Interviewer: What surface does this antibody Fv cover on its target, a response regulator receiver protein from Bacillota?

Designer: The heavy chain lies across strands bearing hydrophobic and acidic side chains. Both chains meet at a turn between strands, and the light chain extends to a lysine-bearing loop.

Interviewer: Here is the target: MKLSMEEISHENEEEVIVRCYDTQEKWVEAIRAVTAGEVSVSAFAGEKAYRLKLSDIYYFEIVDGCSFLYCEKSVFECRQKLYEFEELCRSSMLFRCSKSMILNADKIQYVRPSVSGRFEATLTNNEKVIISRQYGGELKRLLGV

And the starting Fv: VH: DVQLQESGPSLVKPSQTLSLTCSVTGDSVSSDVWSWIRKFPGNRLEYMGFVYLGGFIKYNPSLKSRISITRDTSKNQYYLDLNSVTTEDTATYYCANTRYGYWGQGTLVTVSA VL: DIVLTQSPATLSVTPGNSVSLSCRASQSVDAFLHWYQQKSHESPRLLIKYADTLQSGIPSRFSGSGSGTDFTLSINSVETEDFGMYFCQQSYSSPRTFGGGTKLEIK

Folding the sequences together gives this model.
């Protein structure tokens, strides 16, 4: 198998061309995954703007009409409404865990039952969040339980 | 359990600054959301603003730059300052965590010469 | 600002009967509509969160319904302790706003 590499000027778009006998082979799928890129979202702290990967977000929450993104040690403001952020998360491990919150299942350390059919999730940074009864099915689907 | 209690003067003169303290027990003012709400004569409620974890602060635009909400985590308190008050600022002032429905008892502040 | 219009302004009821209180928003608030009770000389008490979610410690005779612009608080078999003011409140858009209230009083 030959590898050809070319440095291009910034005026041109980078690309990967795969010439293979079968596009379903594992090595081709690995290249597909690398070139897909990870979804990111704009986040704000005062006048500073950031780009956050969805995989780094612990949860998204609506508080009094304002959207917030919670990461391991920091909180950012988000300009996405709940339905817009939920759409961005469609193919990710982030799921609606209540009427106001979208939680990253990859950040859950463990889950235990709470009152009235709710669940309490302890996150990998030891924060605790509540998963409402209505959304427990999505949690089970994502965690394979 | 979480408890909130307002404290401060019950009488403030026009053009002065109204300053109130909310003392919180059972939870930290550095976590979650902590709000100020007031009830005017005639049962009209107005949401004034909040402080959120991470230090984010949002104010009701109707109060413009007259309002300031701050906190002191060592005392587990948060504060309301309302500048340049008029008689129309006479109200019962509540501190609250509205996510879980915890409210202080309320304190009546009268603005009068 | 989103205006919440509550009707009726006053509702007289004999204990044991059922009632419904209306809250209408000037634009959609999705399900971000909450209900409070306030009795004389007391702080507001959260009854219903997110249109239909009954809060811990609130009697099951209270229920909420609606989405978008039209919301209802229902009380089955009103008890004497239920008399007082009822407010709806939206948290969909900043600033958070309250309705003008409905007074529930004995007939």
């Amino acid at each position: 198998m030959k590898l050809s590499m070319e440095e291009i000027s910034h005026e041109n778009e980078e690309e990967v061309i795969v010439r293979c006998y079968d596009t379903q082979e594992k090595w081709v799928e690995a290249i597909r995954a690398v070139t897909a890129g990870e979804v990111s979202v704009s986040a704000f702290a005062g006048e500073k703007a950031y780009r956050l990967k969805l995989s780094d977000i612990y949860y998204f929450e609506i508080v009094d009409g304002c959207s917030f993104l919670y990461c391991e040690k920091s909180v950012f403001e988000c300009r996405q409404k709940l339905y817009e952020f939920e759409e961005l998360c469609r193919s990710s491990m982030l799921f609606r865990c209540s009427k106001s919150m979208i939680l990253n299942a990859d950040k859950i350390q463990y889950v235990r039952p709470s009152v009235s059919g709710r669940f309490e999730a302890t996150l990998t940074n030891n924060e605790k969040v509540i998963i409402s009864r209505q959304y427990g099915g999505e949690l089970k689907r994502l965690l394979g339980v | 359990d979480v408890q909130l209690q307002e404290s401060g003067p019950s009488l403030v003169k026009p053009s002065q600054t109204l300053s109130l303290t909310c003392s919180v027990t059972g939870d930290s003012v550095s976590s979650d959301v902590w709000s100020w709400i007031r009830k005017f004569p005639g049962n009209r409620l107005e949401y004034m603003g909040f402080v959120y974890l991470g230090g984010f602060i949002k104010y009701n635009p109707s109060l413009k730059s007259r309002i300031s909400i701050t906190r002191d985590t060592s005392k587990n308190q948060y504060y309301l300052d309302l500048n340049s008050v008029t008689t129309e600022d006479t109200a019962t002032y509540y501190c609250a965590n509205t996510r879980y429905g915890y409210w202080g008892q309320g304190t009546l502040v009268t603005v009068s010469a | 600002d989103i205006v919440l219009t509550q009707s009726p302004a006053t509702l007289s009821v004999t204990p044991g009967n059922s009632v419904s209180l209306s809250c209408r928003a000037s634009q959609s608030v999705d399900a971000f509509l909450h209900w409070y009770q306030q009795k004389s000389h007391e702080s507001p008490r959260l009854l219903i969160k997110y249109a239909d979610t009954l809060q811990s410690g609130i009697p099951s005779r209270f229920s909420g319904s609606g989405s978008g612009t039209d919301f209802t608080l229902s009380i089955n078999s009103v008890e004497t302790e239920d008399f007082g003011m009822y407010f709806c409140q939206q948290s969909y858009s900043s600033p958070r706003t309250f309705g003008g209230g409905t007074k529930l009083e004995i007939k």

How should we read what follows?

Designer: All structures and binding effects here are computed, not measured. H: and L: mark heavy and light chain residues, and target residues have no prefix. Numbering runs sequentially along each chain.

Interviewer: The first trial is H:G54A, at a glycine that grazes V75. What happens?

Designer: It scores level with the start, which remains the incumbent, our best design so far. Alanine rests against V75, but that apparently adds little.

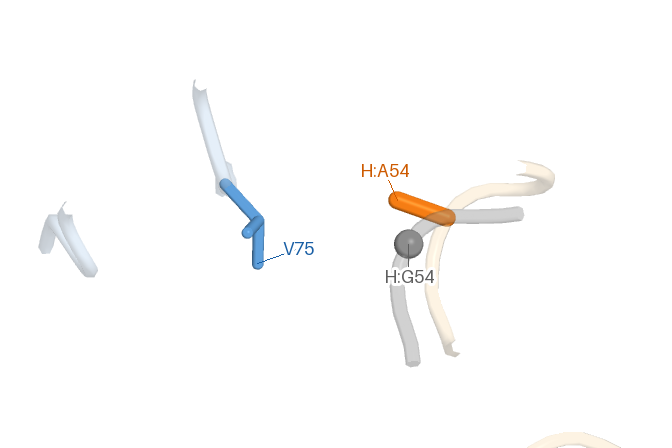
H:G54A beside V75, with the old side chain gray, the new one orange and target residues blue. Throughout, dashed lines are the polar contacts of just the one model drawn; the text follows the consensus of the predictions, so the two can differ.

Interviewer: H:F56 in CDR-H2 lies against F68, V75 and F76. What about H:F56G?

Designer: That is a large predicted loss, with no reliable placement of the binder. Glycine probably leaves this hydrophobic patch uncovered and may loosen the loop.

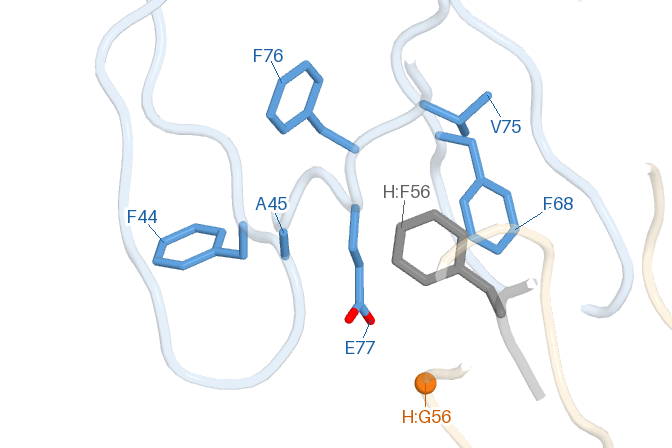
H:F56G with F68, V75 and F76.

Interviewer: Nearby, H:Y52 hydrogen-bonds to E61 and contacts V63 and F68. How does H:Y52W fare?

Designer: It scores below the incumbent. Its binding geometry is uncertain, though tryptophan may be too bulky here, and it lacks tyrosine's hydroxyl.

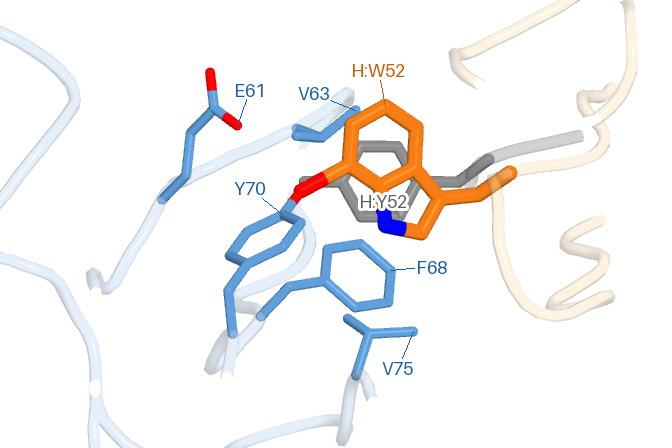
H:Y52W with E61, V63 and F68.

Interviewer: And H:F56I, replacing that ring over F68, V75 and F76?

Designer: Predicted binding is essentially unchanged, so the incumbent stays. Isoleucine keeps those contacts and reaches E77. Set beside glycine, it suggests that this position needs hydrophobic bulk, aromatic or otherwise.

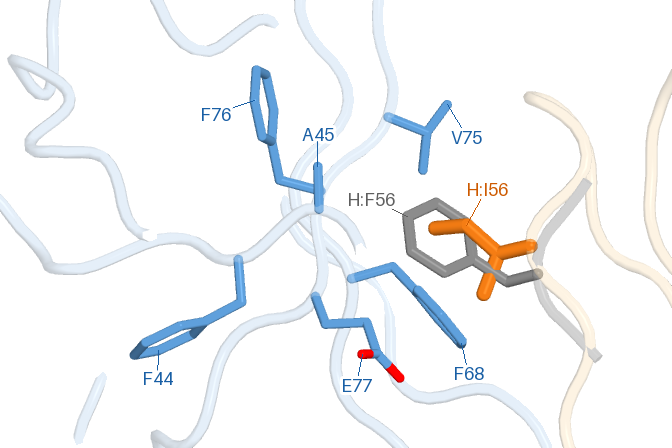
H:F56I with F68, V75, F76 and E77.

Interviewer: What does H:Y52N do at the tyrosine facing E61, V63 and F68?

Designer: It is expected to reduce affinity sharply, and no trustworthy pose emerges. Asparagine is probably too short and polar to cover V63 and F68. Tyrosine seems to fit better than either a larger or a smaller replacement.

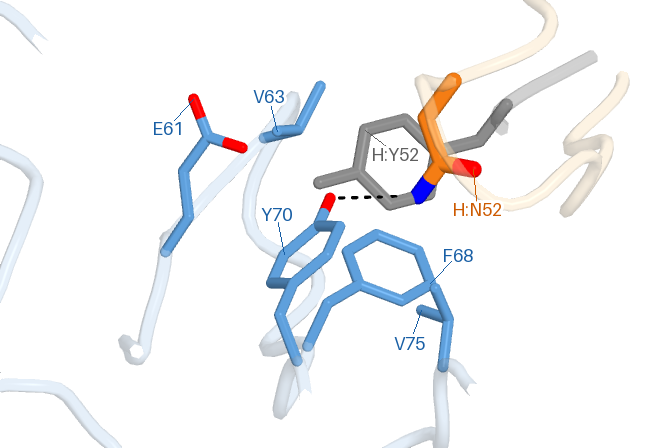
H:Y52N with E61, V63 and F68.

Interviewer: In CDR-L2, L:D52 forms a salt bridge with K99. What follows from L:D52W?

Designer: The variant is predicted to bind more weakly. Its contacts are unresolved, but removing the negative charge beside the lysine is a likely cause.

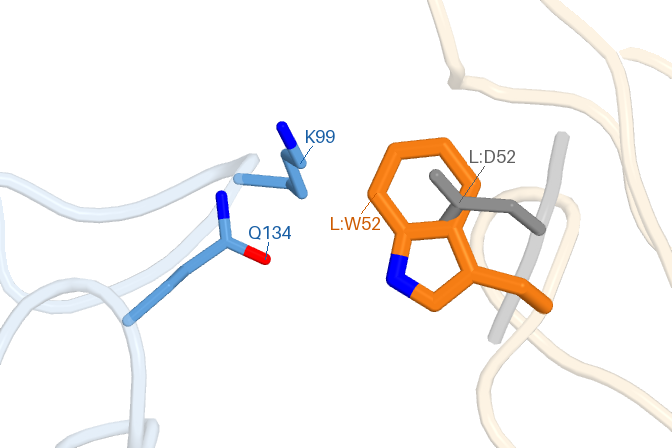
L:D52W with K99 and Q134.

Interviewer: H:R99 in CDR-H3 also makes a salt bridge, with E61. And H:R99H?

Designer: It scores about the same and is not kept. Histidine only brushes E61, so that bridge appears dispensable.

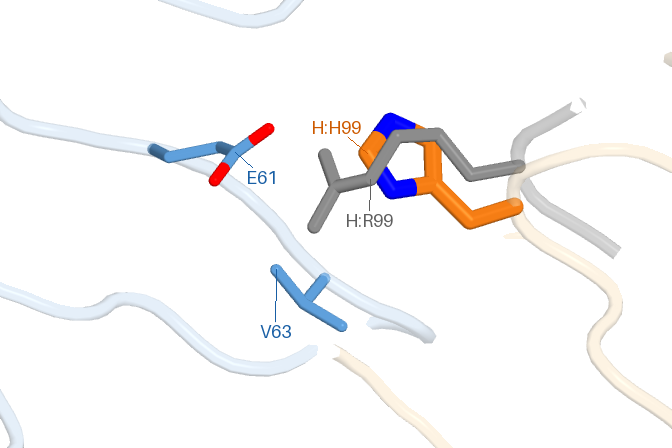
H:R99H with E61 and V63.

Interviewer: L:S94 in CDR-L3 skims the turn at D64, G65 and C66. How about L:S94K?

Designer: A predicted loss, without a dependable pose. Despite the acidic D64 nearby, a long, charged side chain may be hard to accommodate against the turn.

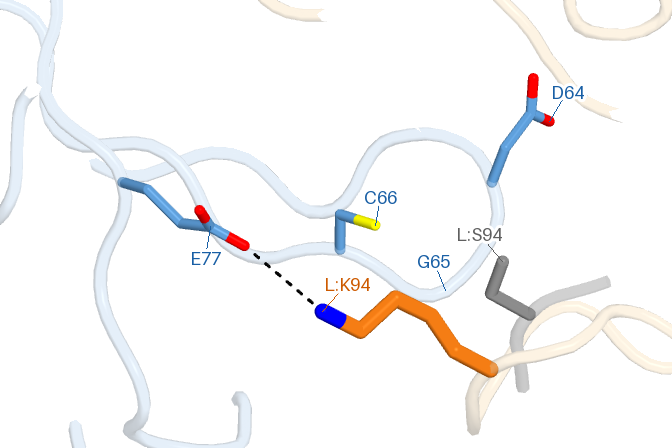
L:S94K with D64, G65, C66 and E77.

Interviewer: L:F32L changes a CDR-L1 ring that touches I62, L82 and S100. What is the result?

Designer: The modelled interface improves greatly, and this becomes the incumbent. Leucine contacts I62 and K99. Elsewhere, L:D30 gains a salt bridge with the target's R96, L:A31 meets K99, and L:S94 forms a backbone hydrogen bond with G65. The smaller side chain plausibly lets the neighbouring loops settle closer.

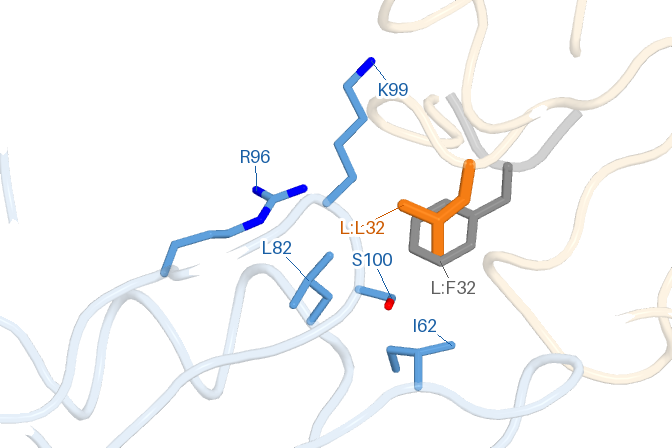
L:F32L with I62, L82, R96, K99 and S100.

Interviewer: With L:S94 now resting on G65 and bonded to its backbone, what does L:S94D do?

Designer: It scores far below the new incumbent. Aspartate keeps the backbone bond and touches C66, but H:Y47 loses its hydrogen bond and packing with D64. Repulsion from D64 may contribute, although the earlier lysine result suggests a broader preference for a small, neutral residue.

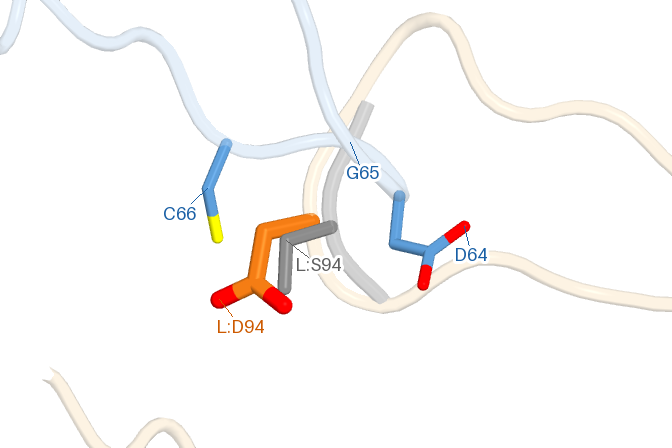
L:S94D with D64, G65 and C66.

Interviewer: In the same loop, L:Y92 leans on the target's helical L82. What about L:Y92F?

Designer: The modelled interface deteriorates. The ring moves to Y83, and L:L32 trades I62 for S100, while H:S35 gains a hydrogen bond to D64. The hydroxyl may help position the ring, but the contacts do not show how.

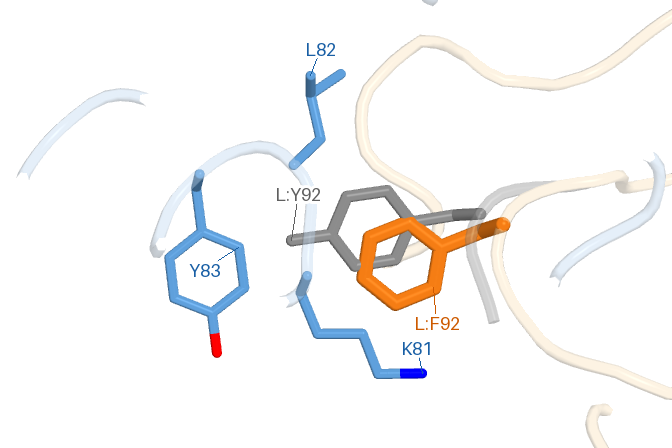
L:Y92F with K81, L82 and Y83.

Interviewer: L:A31 sits against K99. How does the swap L:A31D turn out?

Designer: It is predicted to bind much more weakly, with no convincing pose. An acid near lysine looks attractive, but this spot may be too tight for a carboxylate, and L:D30 next door could repel it.

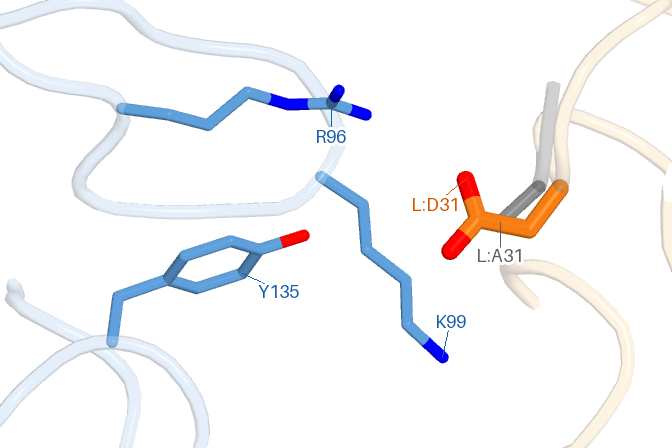
L:A31D laid onto the earlier design's pose, with R96, K99 and Y135.

Interviewer: L:Y50 touches K99 and S100, with a backbone hydrogen bond to K99 and a hydrogen bond to S100. And L:Y50N?

Designer: There is no clear predicted change, so tyrosine stays. Asparagine keeps the K99 interactions and gives up S100. L:L32 picks up contact with S100, perhaps compensating.

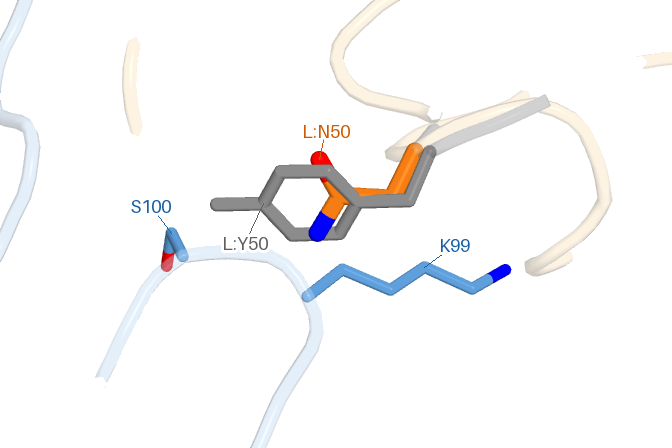
L:Y50N with K99 and S100.

Interviewer: Back in CDR-H2, H:L53 lightly contacts Y70 and V75. What comes of H:L53V?

Designer: It is expected to reduce affinity. Valine still grazes Y70 but no longer reaches V75, while H:F56 gains contact with A45. Leucine's length may matter, though such faint contacts explain little.

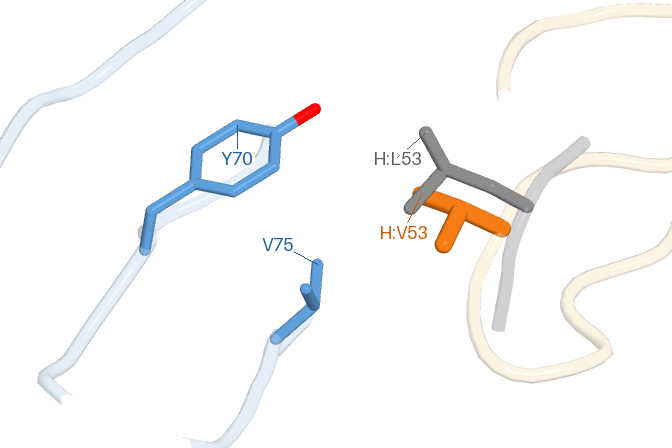
H:L53V with Y70 and V75.

Interviewer: L:T53 in CDR-L2 only just reaches K99. What happens with L:T53E?

Designer: That is a predicted gain, and the swap joins L:F32L in the incumbent. Glutamate forms a salt bridge with K99, probably because it has both the charge and the reach that threonine lacks.

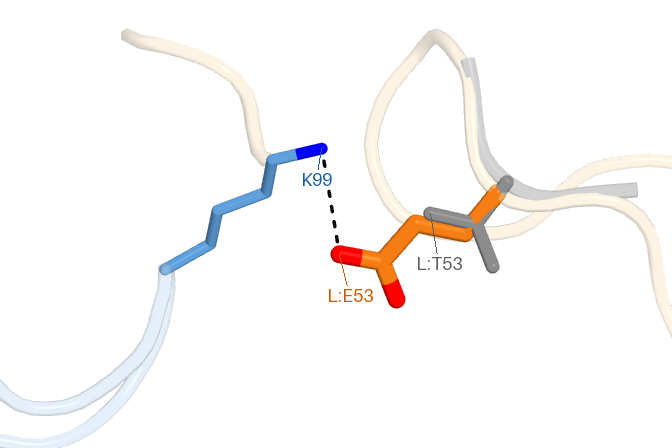
L:T53E beside K99.

Interviewer: L:R96 in CDR-L3 presses against D64 and forms a salt bridge with it. What about L:R96M?

Designer: It scores above the incumbent and is carried forward. Methionine still lies against D64, and H:V33 now touches D64 too, although L:S94 loses its packing against G65. Fit around this turn may matter more than charge pairing.

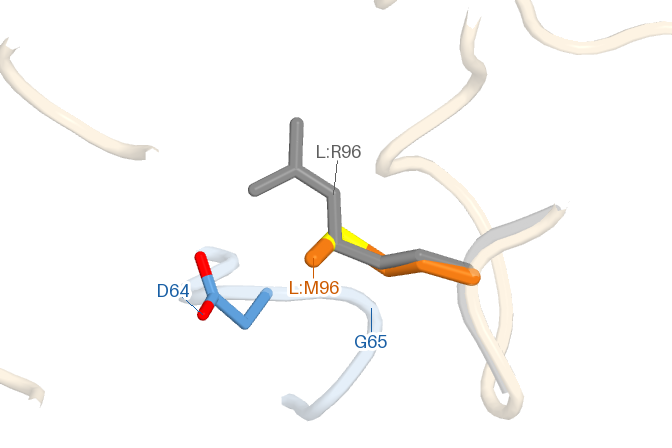
L:R96M with D64 and G65.

Interviewer: Which design is best overall?

Designer: The one combining L:F32L, L:T53E and L:R96M: VH: DVQLQESGPSLVKPSQTLSLTCSVTGDSVSSDVWSWIRKFPGNRLEYMGFVYLGGFIKYNPSLKSRISITRDTSKNQYYLDLNSVTTEDTATYYCANTRYGYWGQGTLVTVSA VL: DIVLTQSPATLSVTPGNSVSLSCRASQSVDALLHWYQQKSHESPRLLIKYADELQSGIPSRFSGSGSGTDFTLSINSVETEDFGMYFCQQSYSSPMTFGGGTKLEIK

It is predicted to bind far more tightly than the start, and its interface is modelled with confidence.

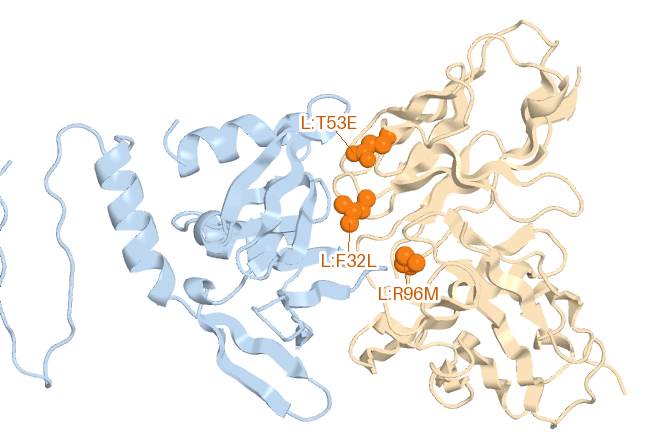
The final complex, with the target pale blue, the binder pale orange and the changed side chains as orange spheres.

Interviewer: So what does this target want from a binder?

Designer: Over V63, F68 and V75, the predictions favor hydrophobic cover: phenylalanine or isoleucine at H:56, leucine at H:53, and tyrosine at H:52, which hydrogen-bonds to Y70 in the final model. At the turn, H:Y47 and H:T98 hydrogen-bond to D64, H:F50 lies against it, and the backbones of L:S91 and L:S94 hold G65. Methionine is preferred to arginine at L:96.

Around K99, they favor acids at L:52 and L:53, alanine at L:31 and leucine at L:32, with tyrosine at L:92 against the target's L82. H:99 and L:50 each tolerate the substitution tried. The predictions argue against stripping the side chain from H:56, resizing H:52, or placing aspartate at L:31 or either charge at L:94. A nearby opposite charge seems to help only where the side chain also fits.